# Fitting a minibinder to a Ferrimonas acetyltransferase

An arginine stands at the start of a short loop on our target, a GCN5-related N-acetyltransferase from Ferrimonas. It offers a binder a positive charge, a long stem to lean on and a backbone open to hydrogen bonding. Our starting design, a helical minibinder of 88 residues, gathers several helices around this loop and extends a tail along the neighbouring surface.

Target sequence: MIQQTIRPGTIEEVVAISQQIPEFNAPYGRDEYQRRLADTTHLIQVAEVQGELAGFKVGYQLDDGVFYSWMGGIVPDFRALGLASQMLAQQEQWATEQGYHSLKVKSRNRYATMVAMLLRHGYQIEAFEDKGETVADHRIHLHKELKK

Starting binder sequence: MSEALEDFFYELFDLLYSDLEKFIEKLEEFIEKEEKLEKSREEAKKLVEEMKKNPDLAHKIFRKILEILDKNGVIDIEVFDVFDRWNV

Structure prediction before any mutation:
Amino acid sequence: MIQQTIRPGTIEEVVAISQQIPEFNAPYGRDEYQRRLADTTHLIQVAEVQGELAGFKVGYQLDDGVFYSWMGGIVPDFRALGLASQMLAQQEQWATEQGYHSLKVKSRNRYATMVAMLLRHGYQIEAFEDKGETVADHRIHLHKELKK
Amino acid sequence: MSEALEDFFYELFDLLYSDLEKFIEKLEEFIEKEEKLEKSREEAKKLVEEMKKNPDLAHKIFRKILEILDKNGVIDIEVFDVFDRWNV
Repeated sequence: MIQQTIRPGTIEEVVAISQQIPEFNAPYGRDEYQRRLADTTHLIQVAEVQGELAGFKVGYQLDDGVFYSWMGGIVPDFRALGLASQMLAQQEQWATEQGYHSLKVKSRNRYATMVAMLLRHGYQIEAFEDKGETVADHRIHLHKELKK
Repeated sequence: MSEALEDFFYELFDLLYSDLEKFIEKLEEFIEKEEKLEKSREEAKKLVEEMKKNPDLAHKIFRKILEILDKNGVIDIEVFDVFDRWNV
């Protein structure tokens, strides 16, 4: 069988993984992750497959009772194998266990497939931001209510 | 692509990490029965045989098979990698 583990990770691991993700044109360094996560409740997940670091997911507390899925990505060679969906589900479970009542995600109009998949996973559109140059760049805010 | 087909592939993802023999069995059966693979079936079957010989690389070989399925219109691979490619 193929060994796969999704576990707590470190900022150093996140930075290293992010450098292998081509969609991150200028990936954040250690200092930006430290600033964003300092003095707030957060969760850092890394995925390992056959001993290789395959992906990461980072979230932090946005408000009382609200957890925010901020950043994540899967190294190209490990894509389409269900990792990101499993990491999101594990993050939702963790947030529920911590007492959060909702999990927040952001996307953009241009990412129609992502928005559709979030809706299918129980997320609801709650707002948008008209701050891009085009309608395609409008930021879509989604949330999912967490039970218990 | 249909919800039944999505559910089947999510089952395959779980089997890849839990029961490789059953994973290969279900994948091989699917490849044999899938009519849209007509010209590409032999290529996909060779990759399954390669996977049997190199089980530690099953995940990498499976990705090659997924690309063949996508190219032939059997699946829409974006459904399975949309969360993988975007900063969410």

Each trial makes several replacements in the incumbent, the best design so far. However plausible they look, the structures and binding effects described here are computed, not measured.

## Helix 1 and its neighbours

Trial 1 changes E to Q at position 6, Y to L at position 17, A to L at position 58 and V to Y at position 82. Predicted binding is far weaker. In the incumbent, binder E6 forms a salt bridge with target R120, while binder Y17 rests against target I2, Q4 and L83 and hydrogen bonds to the L81 backbone. The replacements remove that charge and the tyrosine hydroxyl, and add bulk at the other two sites. The variant has no reliable pose, so the cause stays open.

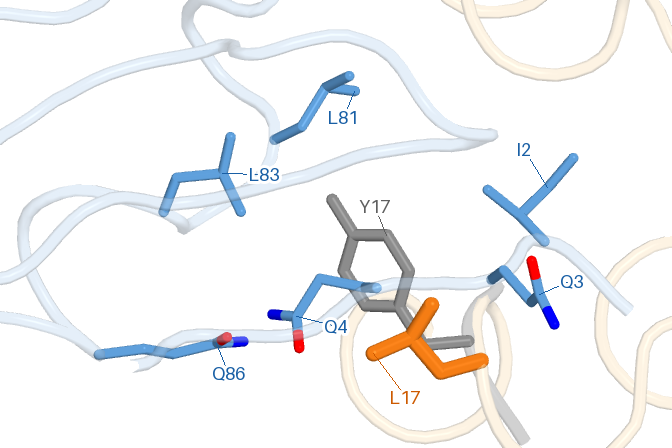
Y to L at position 17, laid onto the incumbent's pose near target I2, Q4 and L81, with the old side chain gray, the new one orange and target residues blue. Each close-up shows one of several predicted models, with close polar atoms joined by dashes; the description keeps to bonds found in a majority of the models.

Trial 2 pairs Y to V at position 17 with R to Y at position 63, and predicted affinity is lower. The valine reaches only target Q4. Binder Y63 lies against target R79, the loop's arginine, and A80, but lacks the hydrogen bond that binder R63 makes to the R79 backbone. Binder F13 also leaves the loop. A looser hold there is a likely explanation.

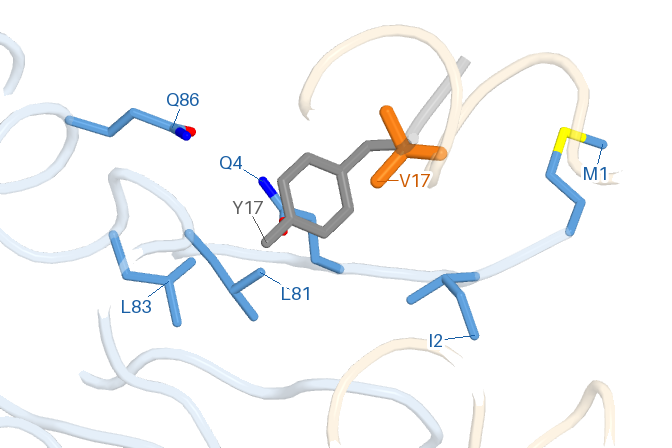
Y to V at position 17, with target I2, Q4, L81 and L83.

Trial 3 makes E to G at position 6, Y to D at position 10, F to Q at position 80 and F to Y at position 83. The set is predicted to destabilize the complex greatly. Binder D10 takes over the salt bridge to target R120, but position 80 loses target A80. Binder F83 had nestled among target S85, M114, M117, L118 and H121, and tyrosine keeps only M117. This largely nonpolar pocket may have no place for a hydroxyl, though glycine could also loosen helix 1.

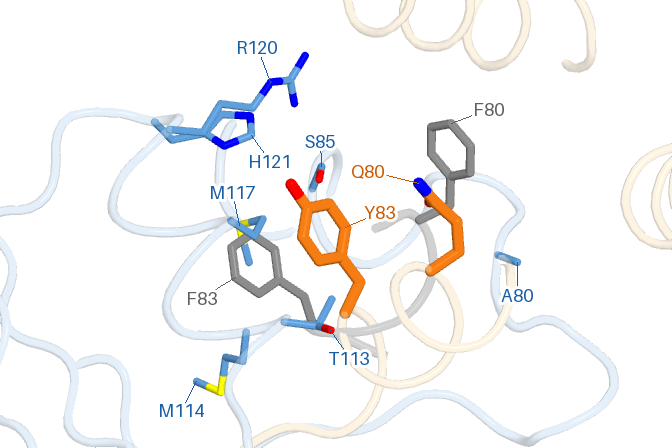
F to Y at position 83 and F to Q at position 80, with target A80, M114, M117 and H121.

Trial 4 combines Y to V at position 17 with D to Y at position 81. Predicted binding is much weaker, and the model cannot place the binder with confidence. Valine lacks the reach of binder Y17, and position 81, beside target A80, trades a small acid for a large ring. Either could contribute.

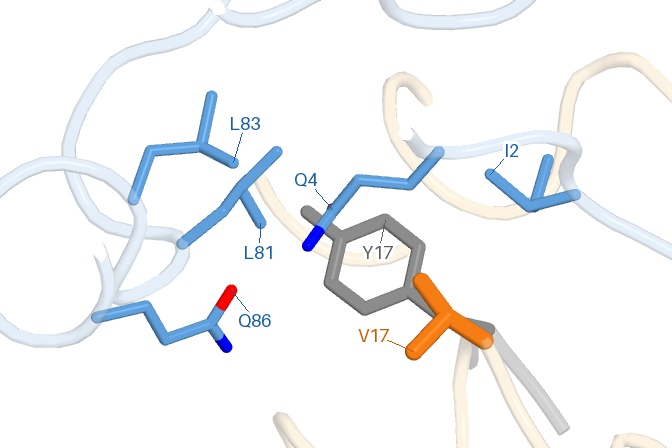
Y to V at position 17, among target I2, Q4, L81, L83 and Q86.

## Helix 4 and the target's loop

In trial 5, L to F at position 16 and R to E at position 63 leave predicted affinity far lower. Binder L16 normally touches target I2, and binder R63 bonds to the backbone of target R79. Glutamate cannot donate that hydrogen bond, a plausible problem, although no dependable structure emerges to check it against.

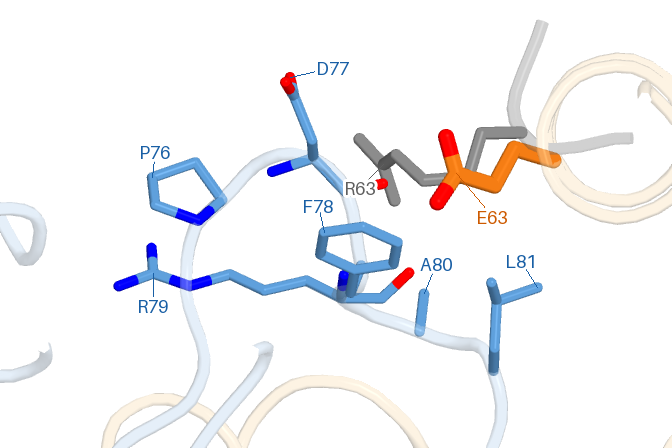
R to E at position 63, beside target F78, R79, A80 and L81.

Trial 6 tries Y to I at position 17, H to Y at position 59, L to F at position 66 and E to Q at position 78. Predicted binding weakens sharply. Binder H59 sits among target I2, V49, Q50 and F78, and binder L66 meets target A80, so larger side chains might crowd both places. The new contacts are too uncertain to say. The starting design remains the incumbent.

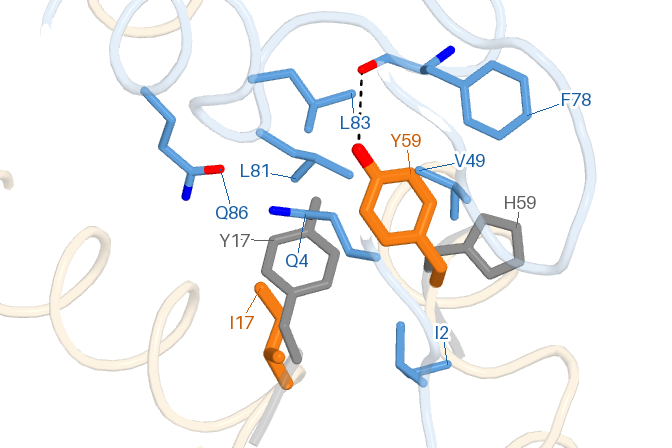
H to Y at position 59 and Y to I at position 17, with target I2, V49, F78 and L81.

## The tail and helix 5

Trial 7 changes L to K at position 47 and N to Y at position 87. Predicted binding is stronger, and both replacements carry forward. Position 47 has no lasting contact with the target before or after. Binder N87 touched target F24 and M71, whereas the tyrosine lies against E23 and F24. An aromatic ring beside F24 is an appealing explanation, but the trial does not separate the two replacements.

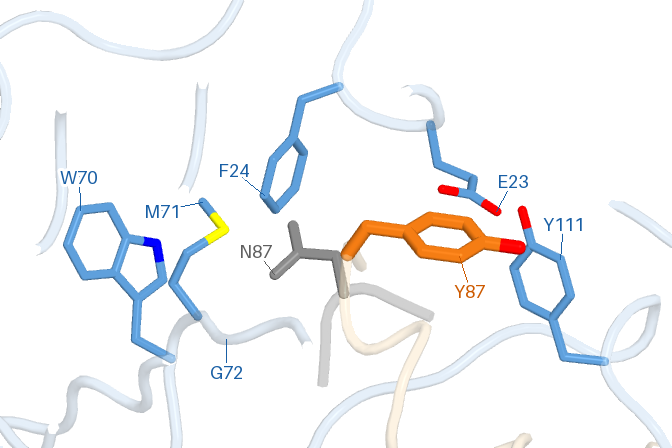
N to Y at position 87, with target E23, F24 and M71.

Trial 8 makes F to L at position 80 and W to Q at position 86, which together are predicted to destabilize the complex severely. In the new incumbent, binder W86 presses against target V105, M114 and L118, and its backbone bonds to that of G72. Binder F80 is the ring seen earlier against target A80. Both replacements shed nonpolar surface, but without a trustworthy pose neither can be singled out.

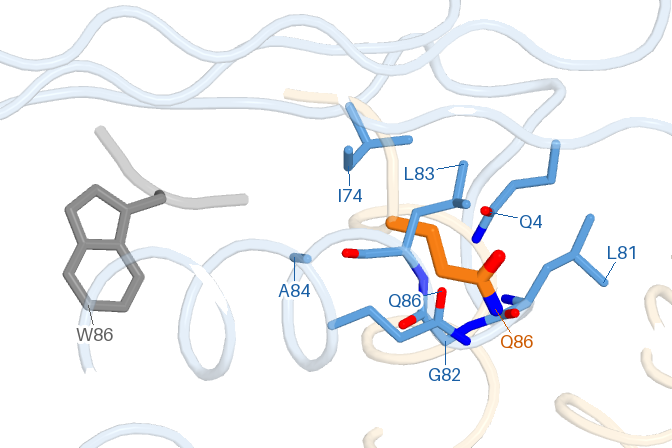
W to Q at position 86, laid onto the incumbent's pose, with target I74, L81, L83 and A84.

With Y to L at position 10 and W to M at position 86, trial 9 gives much lower predicted affinity. Binder Y10 only grazed the target, and leucine makes no steady contact. The methionine turns up against target E23 and F24, away from the tryptophan's hydrophobic pocket. Leaving that pocket may account for part of the loss.

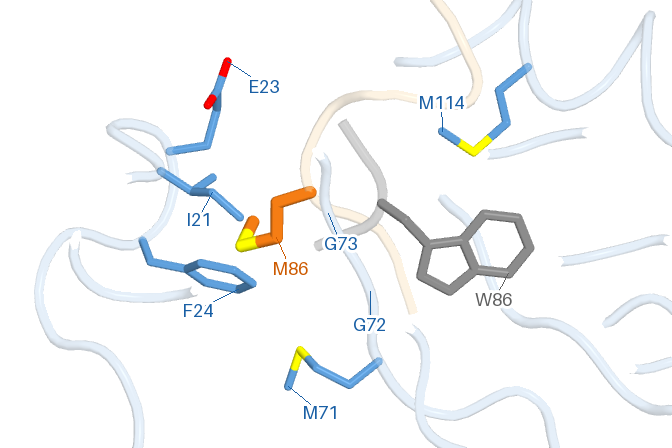
W to M at position 86, with target E23, F24, G72 and M114.

Trial 10 brings E to D at position 3, V to A at position 82, R to K at position 85 and V to F at position 88. Predicted affinity is higher, making this the incumbent. Binder D3 forms a salt bridge with target R120, which the glutamate only brushed. Binder F88 spreads over target K106, S107, Y111 and M114, where valine met only Y111, and binder W86 gains a hydrogen bond to the backbone of target S69. These gains appear to outweigh the losses, which include the salt bridge from position 85 to target E23 and the contact from position 82 to target M114.

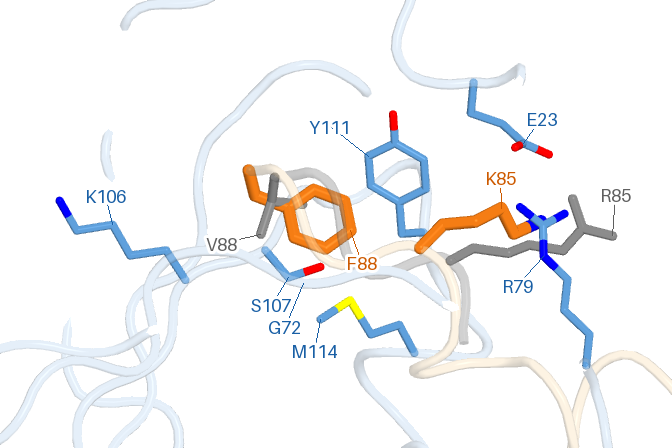
V to F at position 88 and R to K at position 85, with target E23, R79, Y111 and M114.

Trial 11 changes H to I at position 59, R to I at position 63, E to N at position 78 and K to Q at position 85. Predicted binding is far weaker, with no convincing bound arrangement. In the incumbent, binder R63 runs along target D77, F78, R79 and L81. Isoleucine can match neither its reach nor its hydrogen bond, and may also fit poorly in place of binder H59.

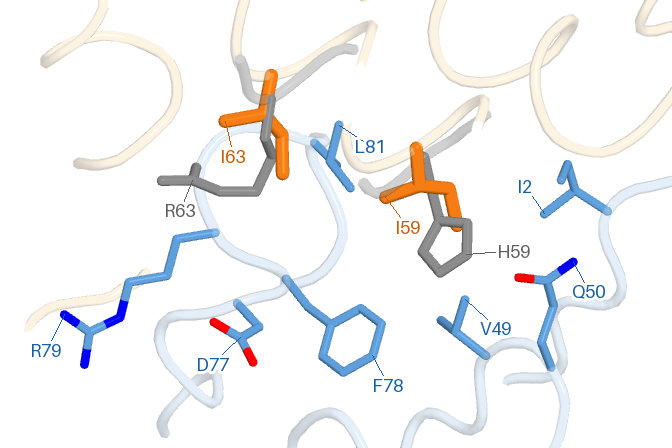
R to I at position 63 and H to I at position 59, with target I2, V49, F78 and R79.

Trial 12 pairs D to E at position 81 with W to Q at position 86. Predicted affinity is about unchanged, so the incumbent stays. Binder E81 adds target R79 to the existing A80 contact, while binder Q86 retains only target M114 from the tryptophan's extensive pocket. The glutamate may offset a loss, or the tail may depend less on tryptophan now that it carries F88. Either way, trial 8 cannot mean that W86 is always essential.

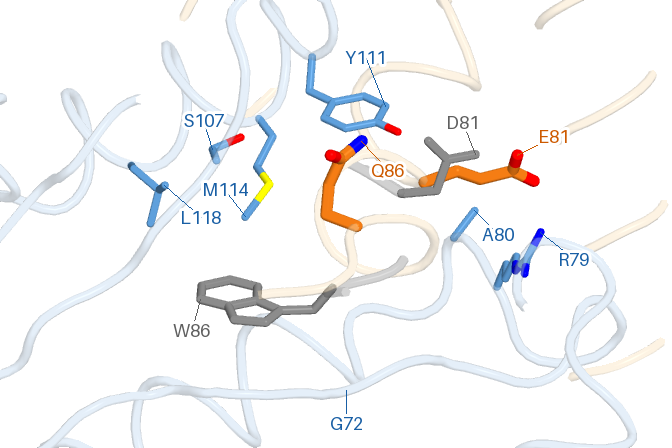
W to Q at position 86 and D to E at position 81, with target R79, A80 and M114.

Trial 13 makes A to L at position 44, D to Y at position 81, W to Y at position 86 and F to P at position 88. The combination is predicted to destabilize the complex. Position 44 stays off the interface, and binder Y81 touches target R79 and A80. In the tail, Y86 merely skims target F24 and G72, and binder P88 hardly reaches target R108 and R139. Losing the close packing at both tail positions is the likeliest cost.

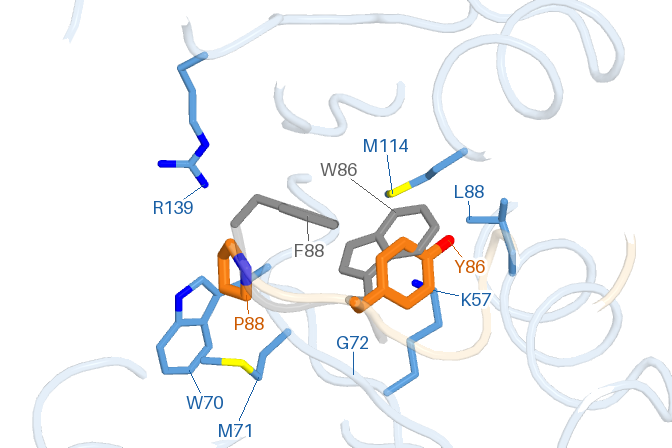
W to Y at position 86 and F to P at position 88, with target M71, G72, M114 and R139.

## Around the rim of the loop

Trial 14 changes K to R at position 60 and D to E at position 81. The pair is predicted to stabilize the complex and joins the incumbent. Binder K60 scarcely reached target E52, but arginine forms salt bridges with both E52 and D77, a job suited to its broad, charged tip. Binder E81 again lies along target R79 and A80, this time with binder W86 in place. Both replacements may help.

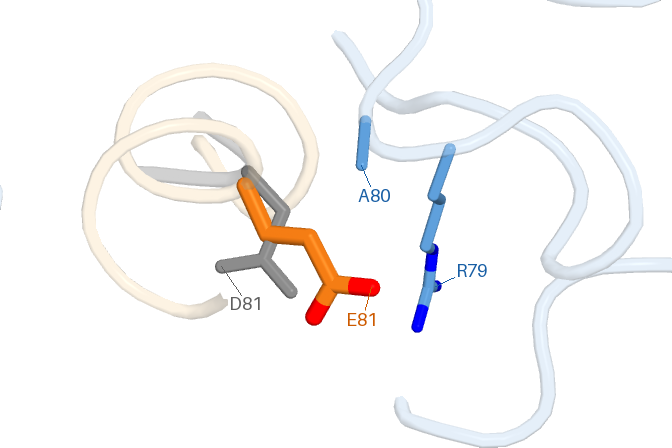
D to E at position 81, beside target R79 and A80.

In trial 15, H to L at position 59 and A to M at position 82 make predicted binding weaker. The leucine keeps target V49 but exchanges I2, Q50 and F78 for Q4 and L81. The methionine touches target T113 and, despite its size, loses M117. Binder D3 and E6 also lose their salt bridges to target R120, suggesting that the binder shifts as a whole.

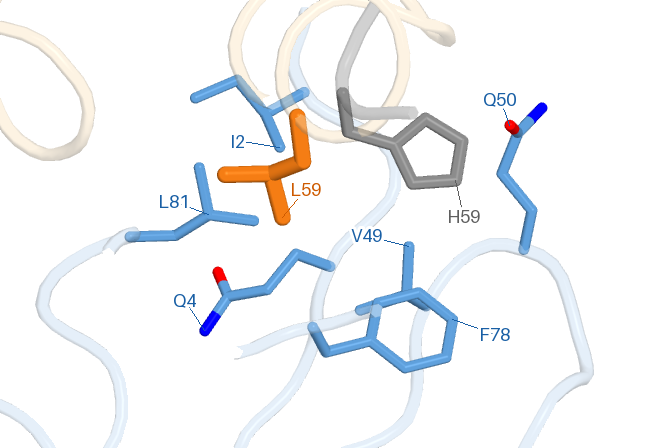
H to L at position 59, with target I2, Q4, V49, Q50, F78 and L81.

Trial 16 combines E to Y at position 6, F to L at position 13, R to D at position 63 and D to Q at position 84. Predicted affinity is far lower, and the variant's placement is unresolved. In the incumbent, binder F13, R63 and D84 all hold the target's loop, with D84 hydrogen bonding to the backbones of target I74 and A80. Disturbing them together, while removing an acid from beside target R120, probably undermines the fit.

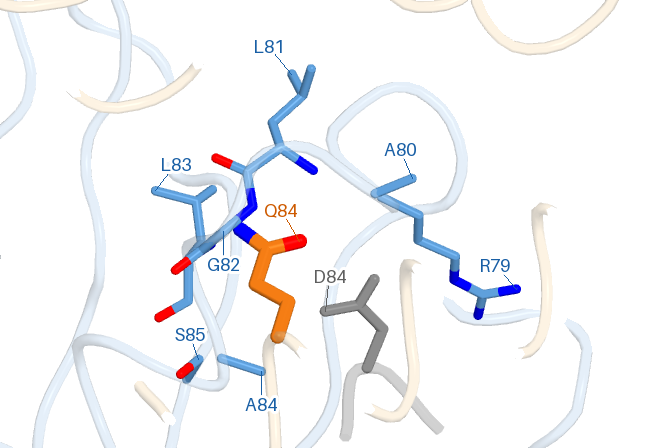
D to Q at position 84, laid onto the incumbent's pose, with target R79, A80, G82 and A84.

## The whole interface

The best design is the incumbent from trial 14, which also carries the replacements of trials 7 and 10. Its predicted binding is far stronger than that of the start, and its interface is modelled with confidence.

Final binder sequence: MSDALEDFFYELFDLLYSDLEKFIEKLEEFIEKEEKLEKSREEAKKKVEEMKKNPDLAHRIFRKILEILDKNGVIDIEVFEAFDKWYF

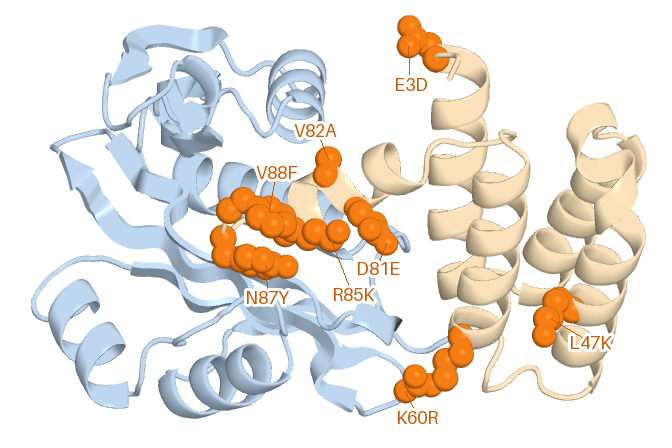
The final complex, with the target pale blue, the binder pale orange and side chains that differ from the start as orange spheres.

The predictions favor a binder that surrounds the target's loop from R79 to G82, covering it with nonpolar side chains (binder F13, F62, L66 and F80) and hydrogen bonding to its backbone (binder Y17, R63 and D84). Nearby, they favor keeping binder H59 against target V49 and F78. The hydrophobic surface around target M114 and L118 suits binder F83 and W86, although the tryptophan is dispensable in one setting. Further aromatics, binder Y87 and F88, meet target F24 and Y111. At the edges, the favored charges are complementary: acids at binder positions 3 and 6 for target R120, glutamate at position 81 beside target R79, and arginine at position 60 for target E52 and D77.

The predictions disfavor designs that put an aliphatic residue at binder position 17, replace H59, R63 or F80, add a hydroxyl to F83, place a bulky residue at position 82, or give up W86 and F88 together. Because every trial changes several positions, these are patterns across combinations, and the effect of any single replacement remains an inference.